Designing a Minibinder for a DUF4183 Protein

How does a small protein grip a site that mixes polar backbone groups, which need hydrogen-bond partners, with oily side chains, which prefer shelter from water? The DUF4183 domain-containing protein of a Euryarchaeota archaeon poses this problem.

Target sequence: MAIGGVERLTLMTPTCAHSVGSDVSITVPGPGMIVAYAKVWVALDHTAGSTDQIVITVNATTICTRDLWAGDALASFSLPTDYYYYNVPVVRPFAIAAAGTYTYGVNGVMLQGASPGDGIHKSVLLLVFYPG

Starting binder, 63 residues: MKIKLKRIRKKKNGNTVYDFLDEKGFQYAALNLSDESDLPDAIKFLEDLGFEIDEVEDEDDDD

Predicted starting complex, target first:
């Protein structure tokens, strides 16, 4: 889907992918912490009998490591064949050593059950700077 | 004491980006929305953190 000729849907596969349209930059006056607060609306294209699992991260580069700071969603093998929608939250702090411009974006990957309809449909990415 | 931030709206690749600047021009928050209907909740979140959000005096859409 495109709005004004720009695609906002990012399809998810077993390969970590960056949601380019999700990027936001913040220019901070000194050291401190940048905390990313994201809500990412995803669709899982589910077939009964398989488990679908998506991992969502916020990073400065395309990294989908499933750790404490990542979010995920899962459609159980026991659910009927259908599309399932989840609003995946991610909260992640980044320590900042100096003034500068820092850019972060949303990444995603299918850990299991990748299907053609898996994807990110919309996102909110908020960066807040805490000096210190 | 609340930190006052000016909100500057910009368009970027079908998304809407907001910069939140103090009176000296330092940026304390930045927001990317794929859907502008989510803006009130994001503003509420910033206000709950202790910011006071003022709209930009002259809003132009930028690329």
């Amino acid at each position: 889907m495109a709005i004004g000729g720009v695609e906002r849907l990012t399809l998810m596969t077993p390969t970590c992918a960056h949601s380019v349209g999700s990027d936001v930059s913040i220019t901070v006056p000194g050291p401190g912490m940048i905390v990313a607060y994201a809500k990412v609306w995803v669709a899982l294209d589910h077939t009964a009998g398989s488990t679908d699992q998506i991992v969502i991260t916020v990073n400065a580069t395309t990294i989908c490591t499933r750790d404490l700071w990542a979010g995920d969603a899962l459609a159980s093998f026991s659910l009927p064949t259908d599309y399932y929608y989840y609003n995946v939250p991610v909260v992640r702090p980044f320590a900042i050593a100096a003034a500068g411009t820092y850019t972060y974006g949303v990444n995603g990957v299918m850990l299991q059950g990748a299907s053609p309809g898996d994807g990110i449909h919309k996102s909110v990415l908020l960066l807040v700077f805490y000096p210190g | 004491m609340k930190i006052k931030l000016k909100r500057i709206r910009k368009k970027k690749n079908g998304n809407t980006v907001y910069d939140f600047l103090d009176e000296k021009g330092f940026q304390y928050a930045a927001l990317n929305l794929s859907d502008e209907s989510d803006l009130p909740d994001a503003i509420k979140f910033l206000e709950d953190l202790g910011f006071e959000i003022d709209e930009v005096e002259d809003e132009d859409d930028d690329d």

The binder lays its third strand along the target strand running from Lys122 to Pro131, and its first helix rests on the adjoining side chains. Nothing here is measured at the bench: structures and outcomes alike are computed. Each variant is made from, and compared with, the parent, meaning the best design so far. Mutations always belong to the binder, and target residues are identified as such.

1. Binder Phe26 rests on target Pro29, while binder Gln27 touches target Ile26 and hydrogen-bonds to the target's Thr27 backbone. What do F26H and Q27V do? Result: Predicted binding is far weaker, and no reliable complex emerges. Valine has no side-chain hydrogen bond to offer, which may matter, but the two mutations cannot be judged separately.

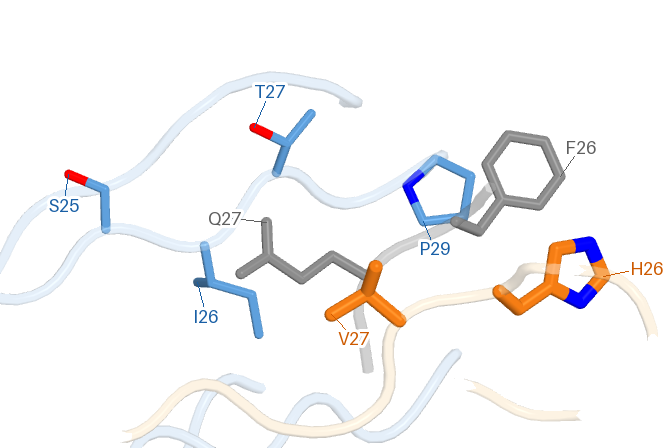
F26H and Q27V near target Ile26, Thr27 and Pro29, with old side chains gray, new ones orange and target residues blue. These views use one predicted model apiece and draw its polar contacts as dashes; the text counts only contacts that most of the models share.

2. Binder Asn32 hydrogen-bonds to the target backbone at Gly21, Ser22 and Asp23. In the binder's helix, Asp38 forms a salt bridge with target Lys122, and Leu46 meets target Leu126. How do N32S, D38M and L46A fare? Result: The variant underperforms in silico. Of those hydrogen bonds, serine keeps only the one to target Ser22. The salt bridge disappears, and alanine hardly reaches target Leu126. Each loss could contribute.

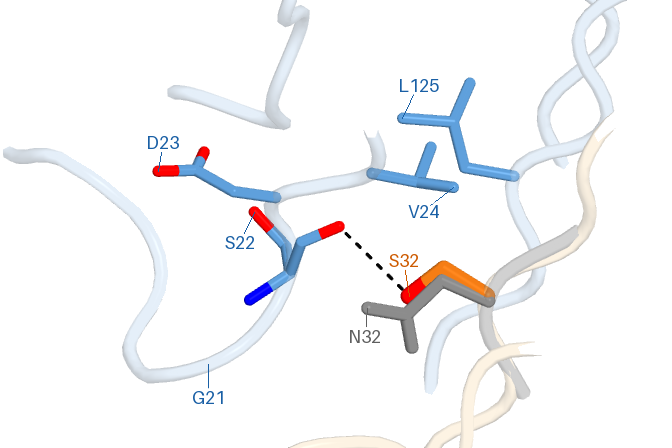
N32S beside target Gly21, Ser22 and Asp23.

3. What about N32T, L33N and F45L, which replace that same asparagine, a leucine on target Val124 and a phenylalanine on target Tyr37 and Leu126? Result: The variant is far inferior by the score, and its placement is uncertain. Disturbing polar and hydrophobic contacts together probably costs too much.

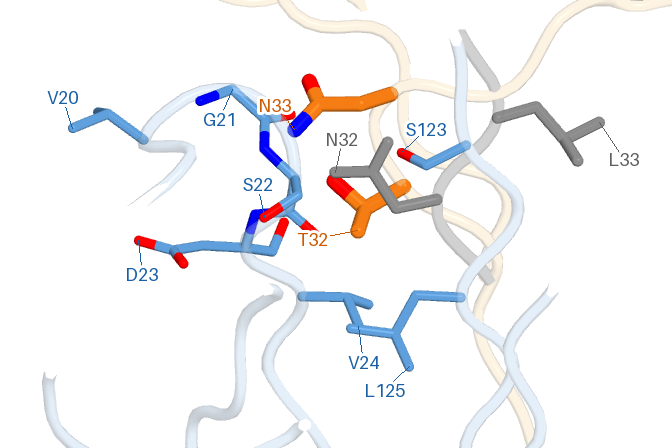
N32T and L33N, overlaid on the parent's pose, near target Ser22, Val24 and Leu125.

4. Asn15, in the binder's second strand, hydrogen-bonds to the backbone of target Gly21. What follows from N15H? Result: The mutation is expected to enhance affinity, and this variant becomes the parent. Histidine keeps the hydrogen bond and also lies against the glycine. Its flat ring plausibly suits a spot where no target side chain covers the backbone.

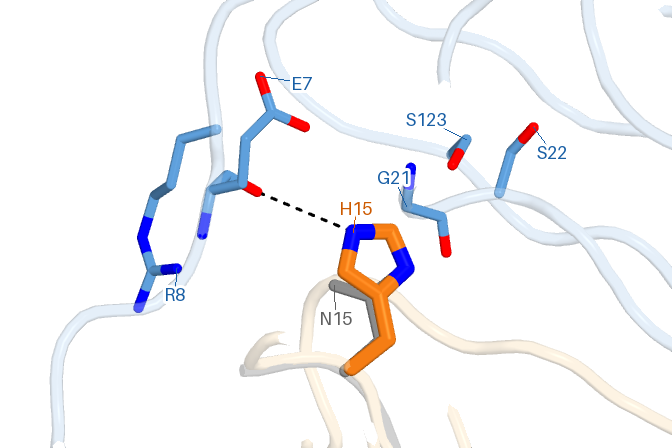
N15H beside target Gly21 and Ser22.

5. Binder Ala30, in the pairing strand, touches target Ile26 and bonds backbone to backbone with target Leu127; binder Asp41, in the helix, has no lasting contact. How do A30L and D41N compare? Result: Predicted binding is much weaker, with no dependable docking arrangement. Leucine may crowd the paired strands, though its effect is not isolated.

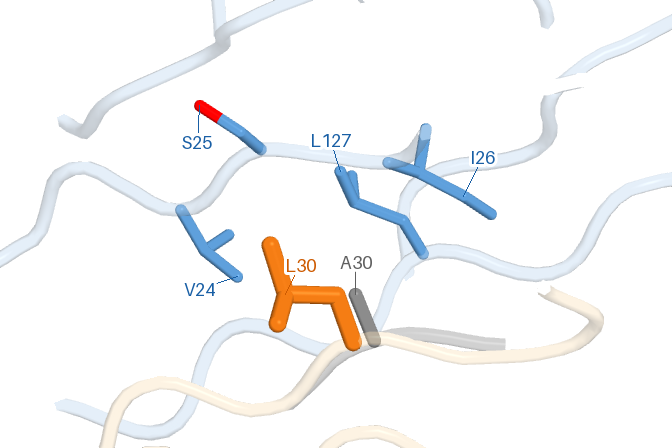
A30L, overlaid on the parent's pose, near target Ile26 and Leu127.

6. Binder Asp19 grazes target Ser25 from the second strand, and binder Leu31 sits on target Leu126. What happens with D19S, L31F and, at the non-contacting helix position, D41E? Result: The variant underperforms badly in silico and cannot be placed with confidence. One possibility is that a rigid ring fits poorly in leucine's space.

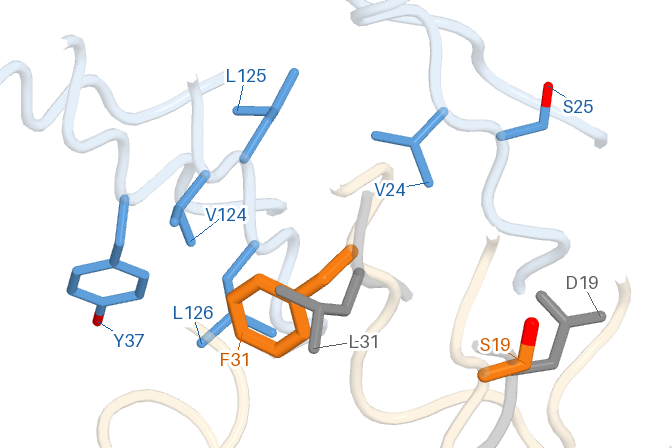
L31F and D19S, overlaid on the parent's pose, near target Ser25 and Leu126.

7. Neither Ala42 in the binder's helix nor Glu55 in one of its loops consistently touches the target. What comes of A42M and E55G? Result: The variant is superior by the score, and both mutations carry forward. Methionine reaches target Val124 and Leu126, while glycine stays out of the interface. Covering that hydrophobic patch is the likely benefit, although neither mutation is tested alone.

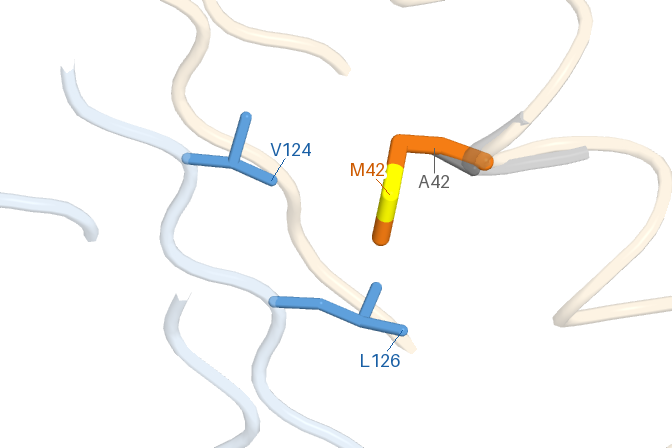
A42M beside target Val124 and Leu126.

8. Binder Tyr28 pairs its backbone with that of target Phe129. What does Y28R do to the design? Result: Predicted binding is weaker. Arginine preserves the pairing, adds a hydrogen bond to the same backbone and touches target Pro131, so the contacts do not explain the decline.

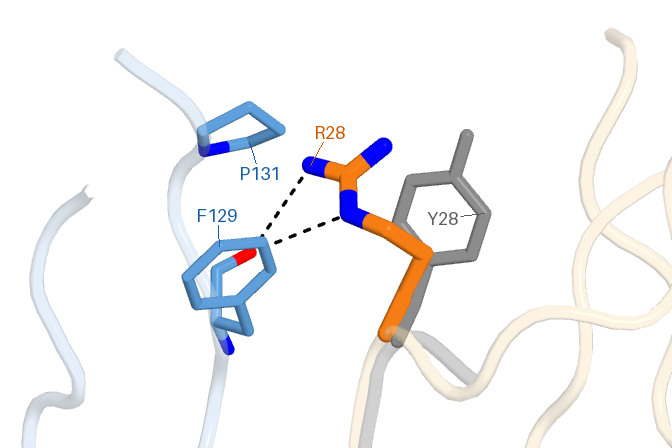
Y28R beside target Phe129 and Pro131.

9. Binder Asn32 bonds to the target backbone from Gly21 to Asp23, and binder Met42 covers target Val124 and Leu126. Where do N32Y and M42V lead? Result: They are expected to reduce affinity sharply, and no trustworthy complex appears. Tyrosine may be too bulky for asparagine's niche, and valine too short to replace methionine.

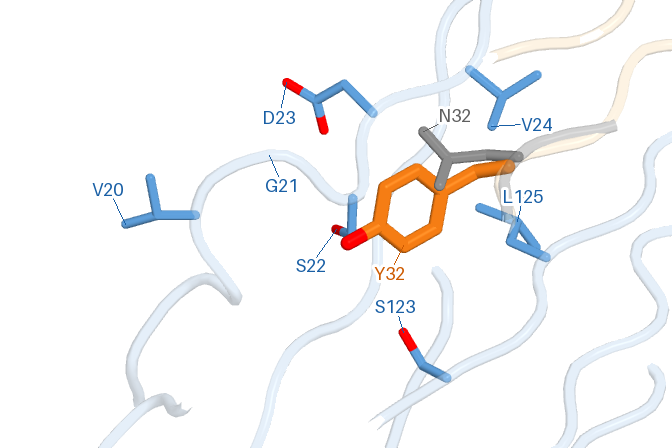
N32Y near target Gly21, Ser22 and Asp23.

10. Consider A30S, M42Q and F45L, at the alanine on target Ile26 and two helix residues covering target Leu126. Which way does the prediction move? Result: The variant is inferior by the score. Serine adds a hydrogen bond to the target's Ser25 backbone and leucine keeps phenylalanine's partners, but glutamine retains only target Val124. Thinner hydrophobic cover may outweigh the new bond.

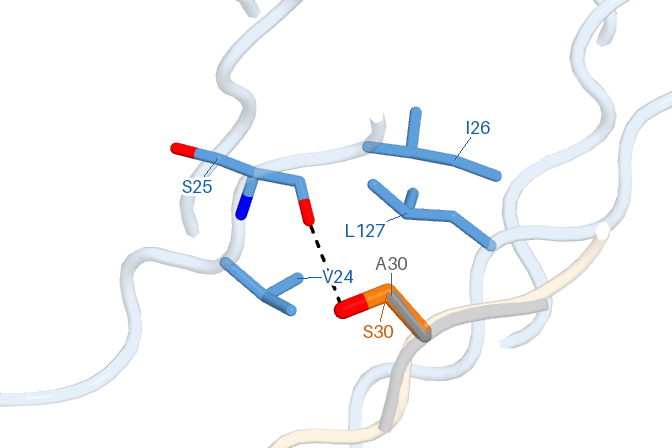
A30S near target Ser25, Ile26 and Leu127.

11. In this parent, binder Phe26 has no persistent contact, while binder Gln27 still engages target Ile26 and Thr27. What if F26E and Q27A accompany M42T, replacing the methionine on target Val124 and Leu126? Result: Predicted binding is far weaker, and the binding geometry is unresolved. Shortening two contacting side chains is a plausible cause.

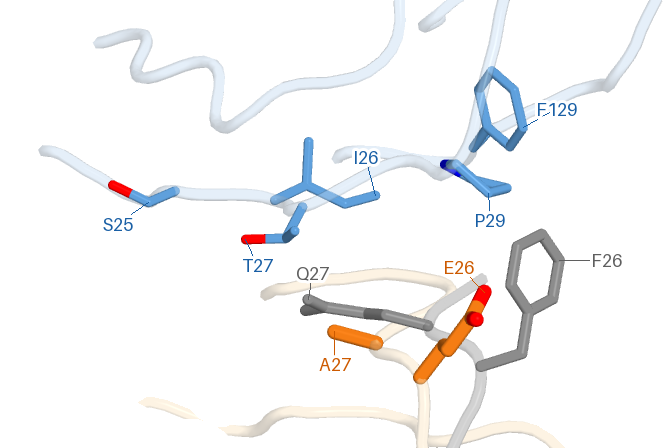
F26E and Q27A, overlaid on the parent's pose, near target Ile26, Thr27 and Pro29.

12. How does M42W alone behave, where methionine spans target Val124 and Leu126? Result: It underperforms the parent in silico. Tryptophan keeps both partners and reaches target Lys39, while binder Asp38 loses touch with target Val124. A flexible chain seems to fit here better than a broad ring.

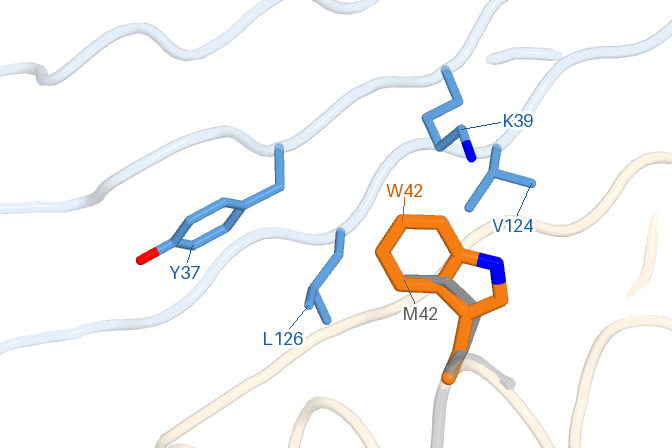
M42W near target Lys39, Val124 and Leu126.

13. Binder Lys12 lies in a loop without a steady partner, binder Gln27 holds target Ile26 and Thr27, and binder Ala29 only brushes target Ile26 and Leu126 through Val128. What do K12S, Q27N and A29F bring? Result: The variant is far inferior by the score. Serine skims target Gly21, asparagine keeps glutamine's partners, and phenylalanine presses on target Leu126 and Val128. However, the binder's helix loses contacts with target Tyr37, Val124 and Leu126, suggesting that the ring displaces it.

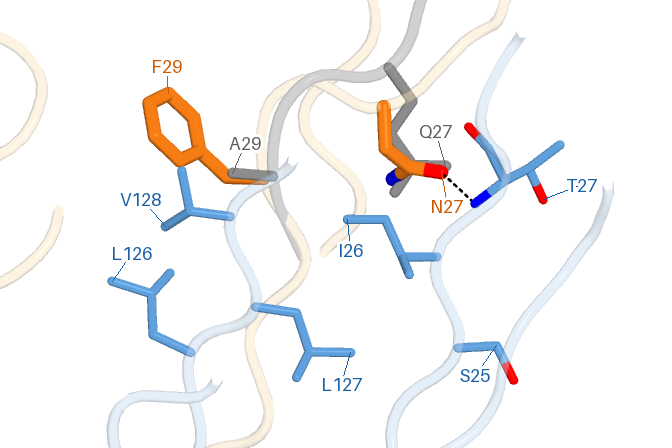
Q27N and A29F near target Ile26, Thr27, Leu126 and Val128.

14. Binder Leu21, in the second strand, and binder Phe26 lack stable contacts, while binder Tyr28 pairs with target Phe129. How do L21Y, F26H and Y28R fare together? Result: The variant outperforms the parent in silico and replaces it. Histidine meets target Pro29, arginine again adds contacts with target Phe129 and Pro131, and the new tyrosine has no regular target partner. Since Y28R alone is unfavorable, its companions apparently offset or alter its effect.

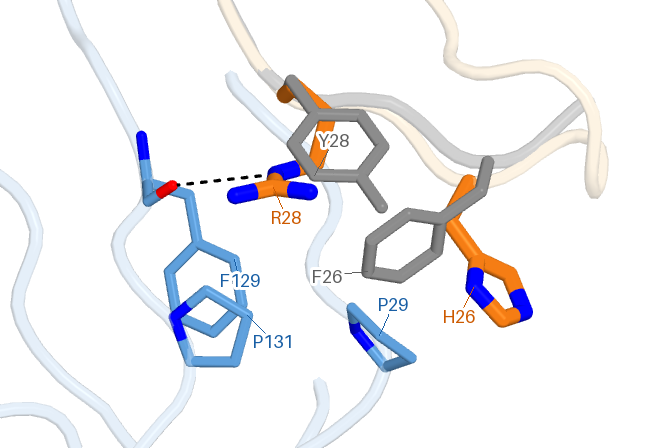
F26H and Y28R near target Pro29, Phe129 and Pro131.

15. Binder Gly14, in the second strand, has no steady contact, and binder Ala29 lightly touches the target around Leu126 and Val128. What is the effect of G14F and A29Y? Result: The pair is expected to reduce affinity greatly, and no convincing bound structure results. As in variant 13, binder position 29 may lack room for a ring, though losing glycine could also strain the fold.

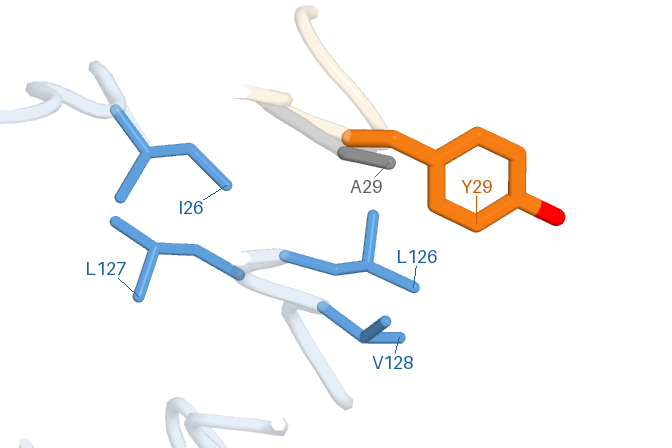
A29Y near target Ile26, Leu126 and Val128.

16. Binder Leu31 lies on target Leu126, and binder Leu49, in the helix, now lies on target Tyr37. What about L31Y and L49N? Result: Predicted binding is much weaker, with the binder's position left uncertain. Tyrosine may crowd the interface while asparagine removes hydrophobic cover.

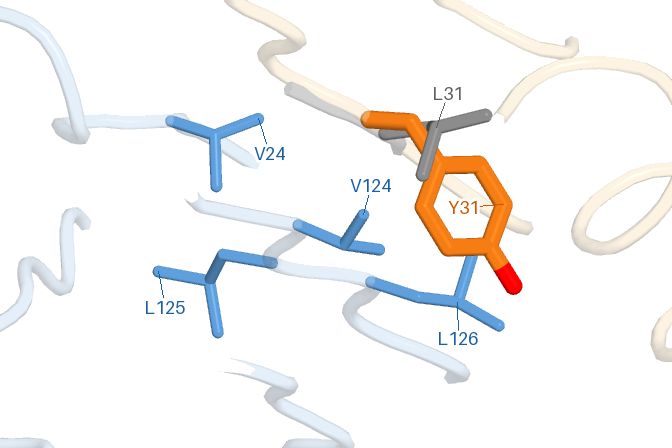
L31Y, overlaid on the parent's pose, near target Val124 and Leu126.

The best design overall is variant 14, carrying N15H, L21Y, F26H, Y28R, A42M and E55G. It is far superior to the start by the score, and its interface is predicted with confidence.

Final sequence: MKIKLKRIRKKKNGHTVYDFYDEKGHQRAALNLSDESDLPDMIKFLEDLGFEIDGVEDEDDDD

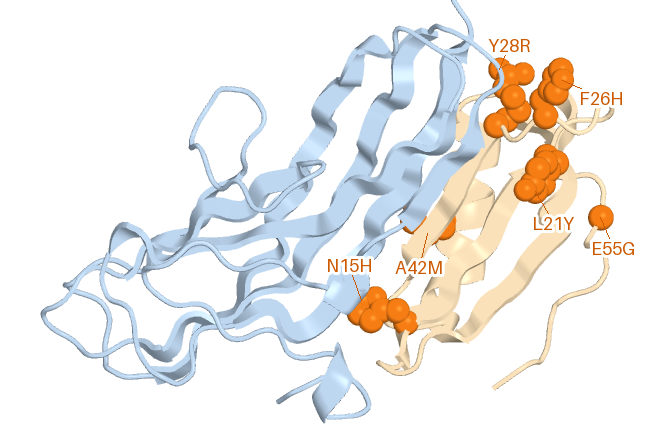
The final complex, with the target pale blue, the binder pale orange and side chains that differ from the start as orange spheres.

What, then, does this target want? The predictions favor a strand whose backbone, at binder positions 28, 30, 32 and 34, pairs with target Phe129, Leu127, Leu125 and Ser123. Along it they favor alanine at 29 and 30, leucine at 31 and 33, and asparagine at 32 to hydrogen-bond with nearby target backbone. From the binder's helix, Met42, Phe45, Leu46 and Leu49 supply hydrophobic cover for target Tyr37, Val124 and Leu126, while binder Phe51 covers target Val128.

At the edges, the favored design sets binder His15 on target Gly21, binder Gln27 on the target's Thr27 backbone, and the binder's acidic Asp35 and Asp38 beside target Lys122. Binder His26 and Arg28 meet target prolines, but are supported only in combination with L21Y.

The predictions discourage bulky replacements at binder positions 29 to 32, loss of its Gln27 or Asn32, and shorter or polar substitutes for the helix's hydrophobic residues, although these lessons rest on combined mutations. Tryptophan at 42 is disfavored even alone, a reminder that reaching more target residues need not improve predicted binding.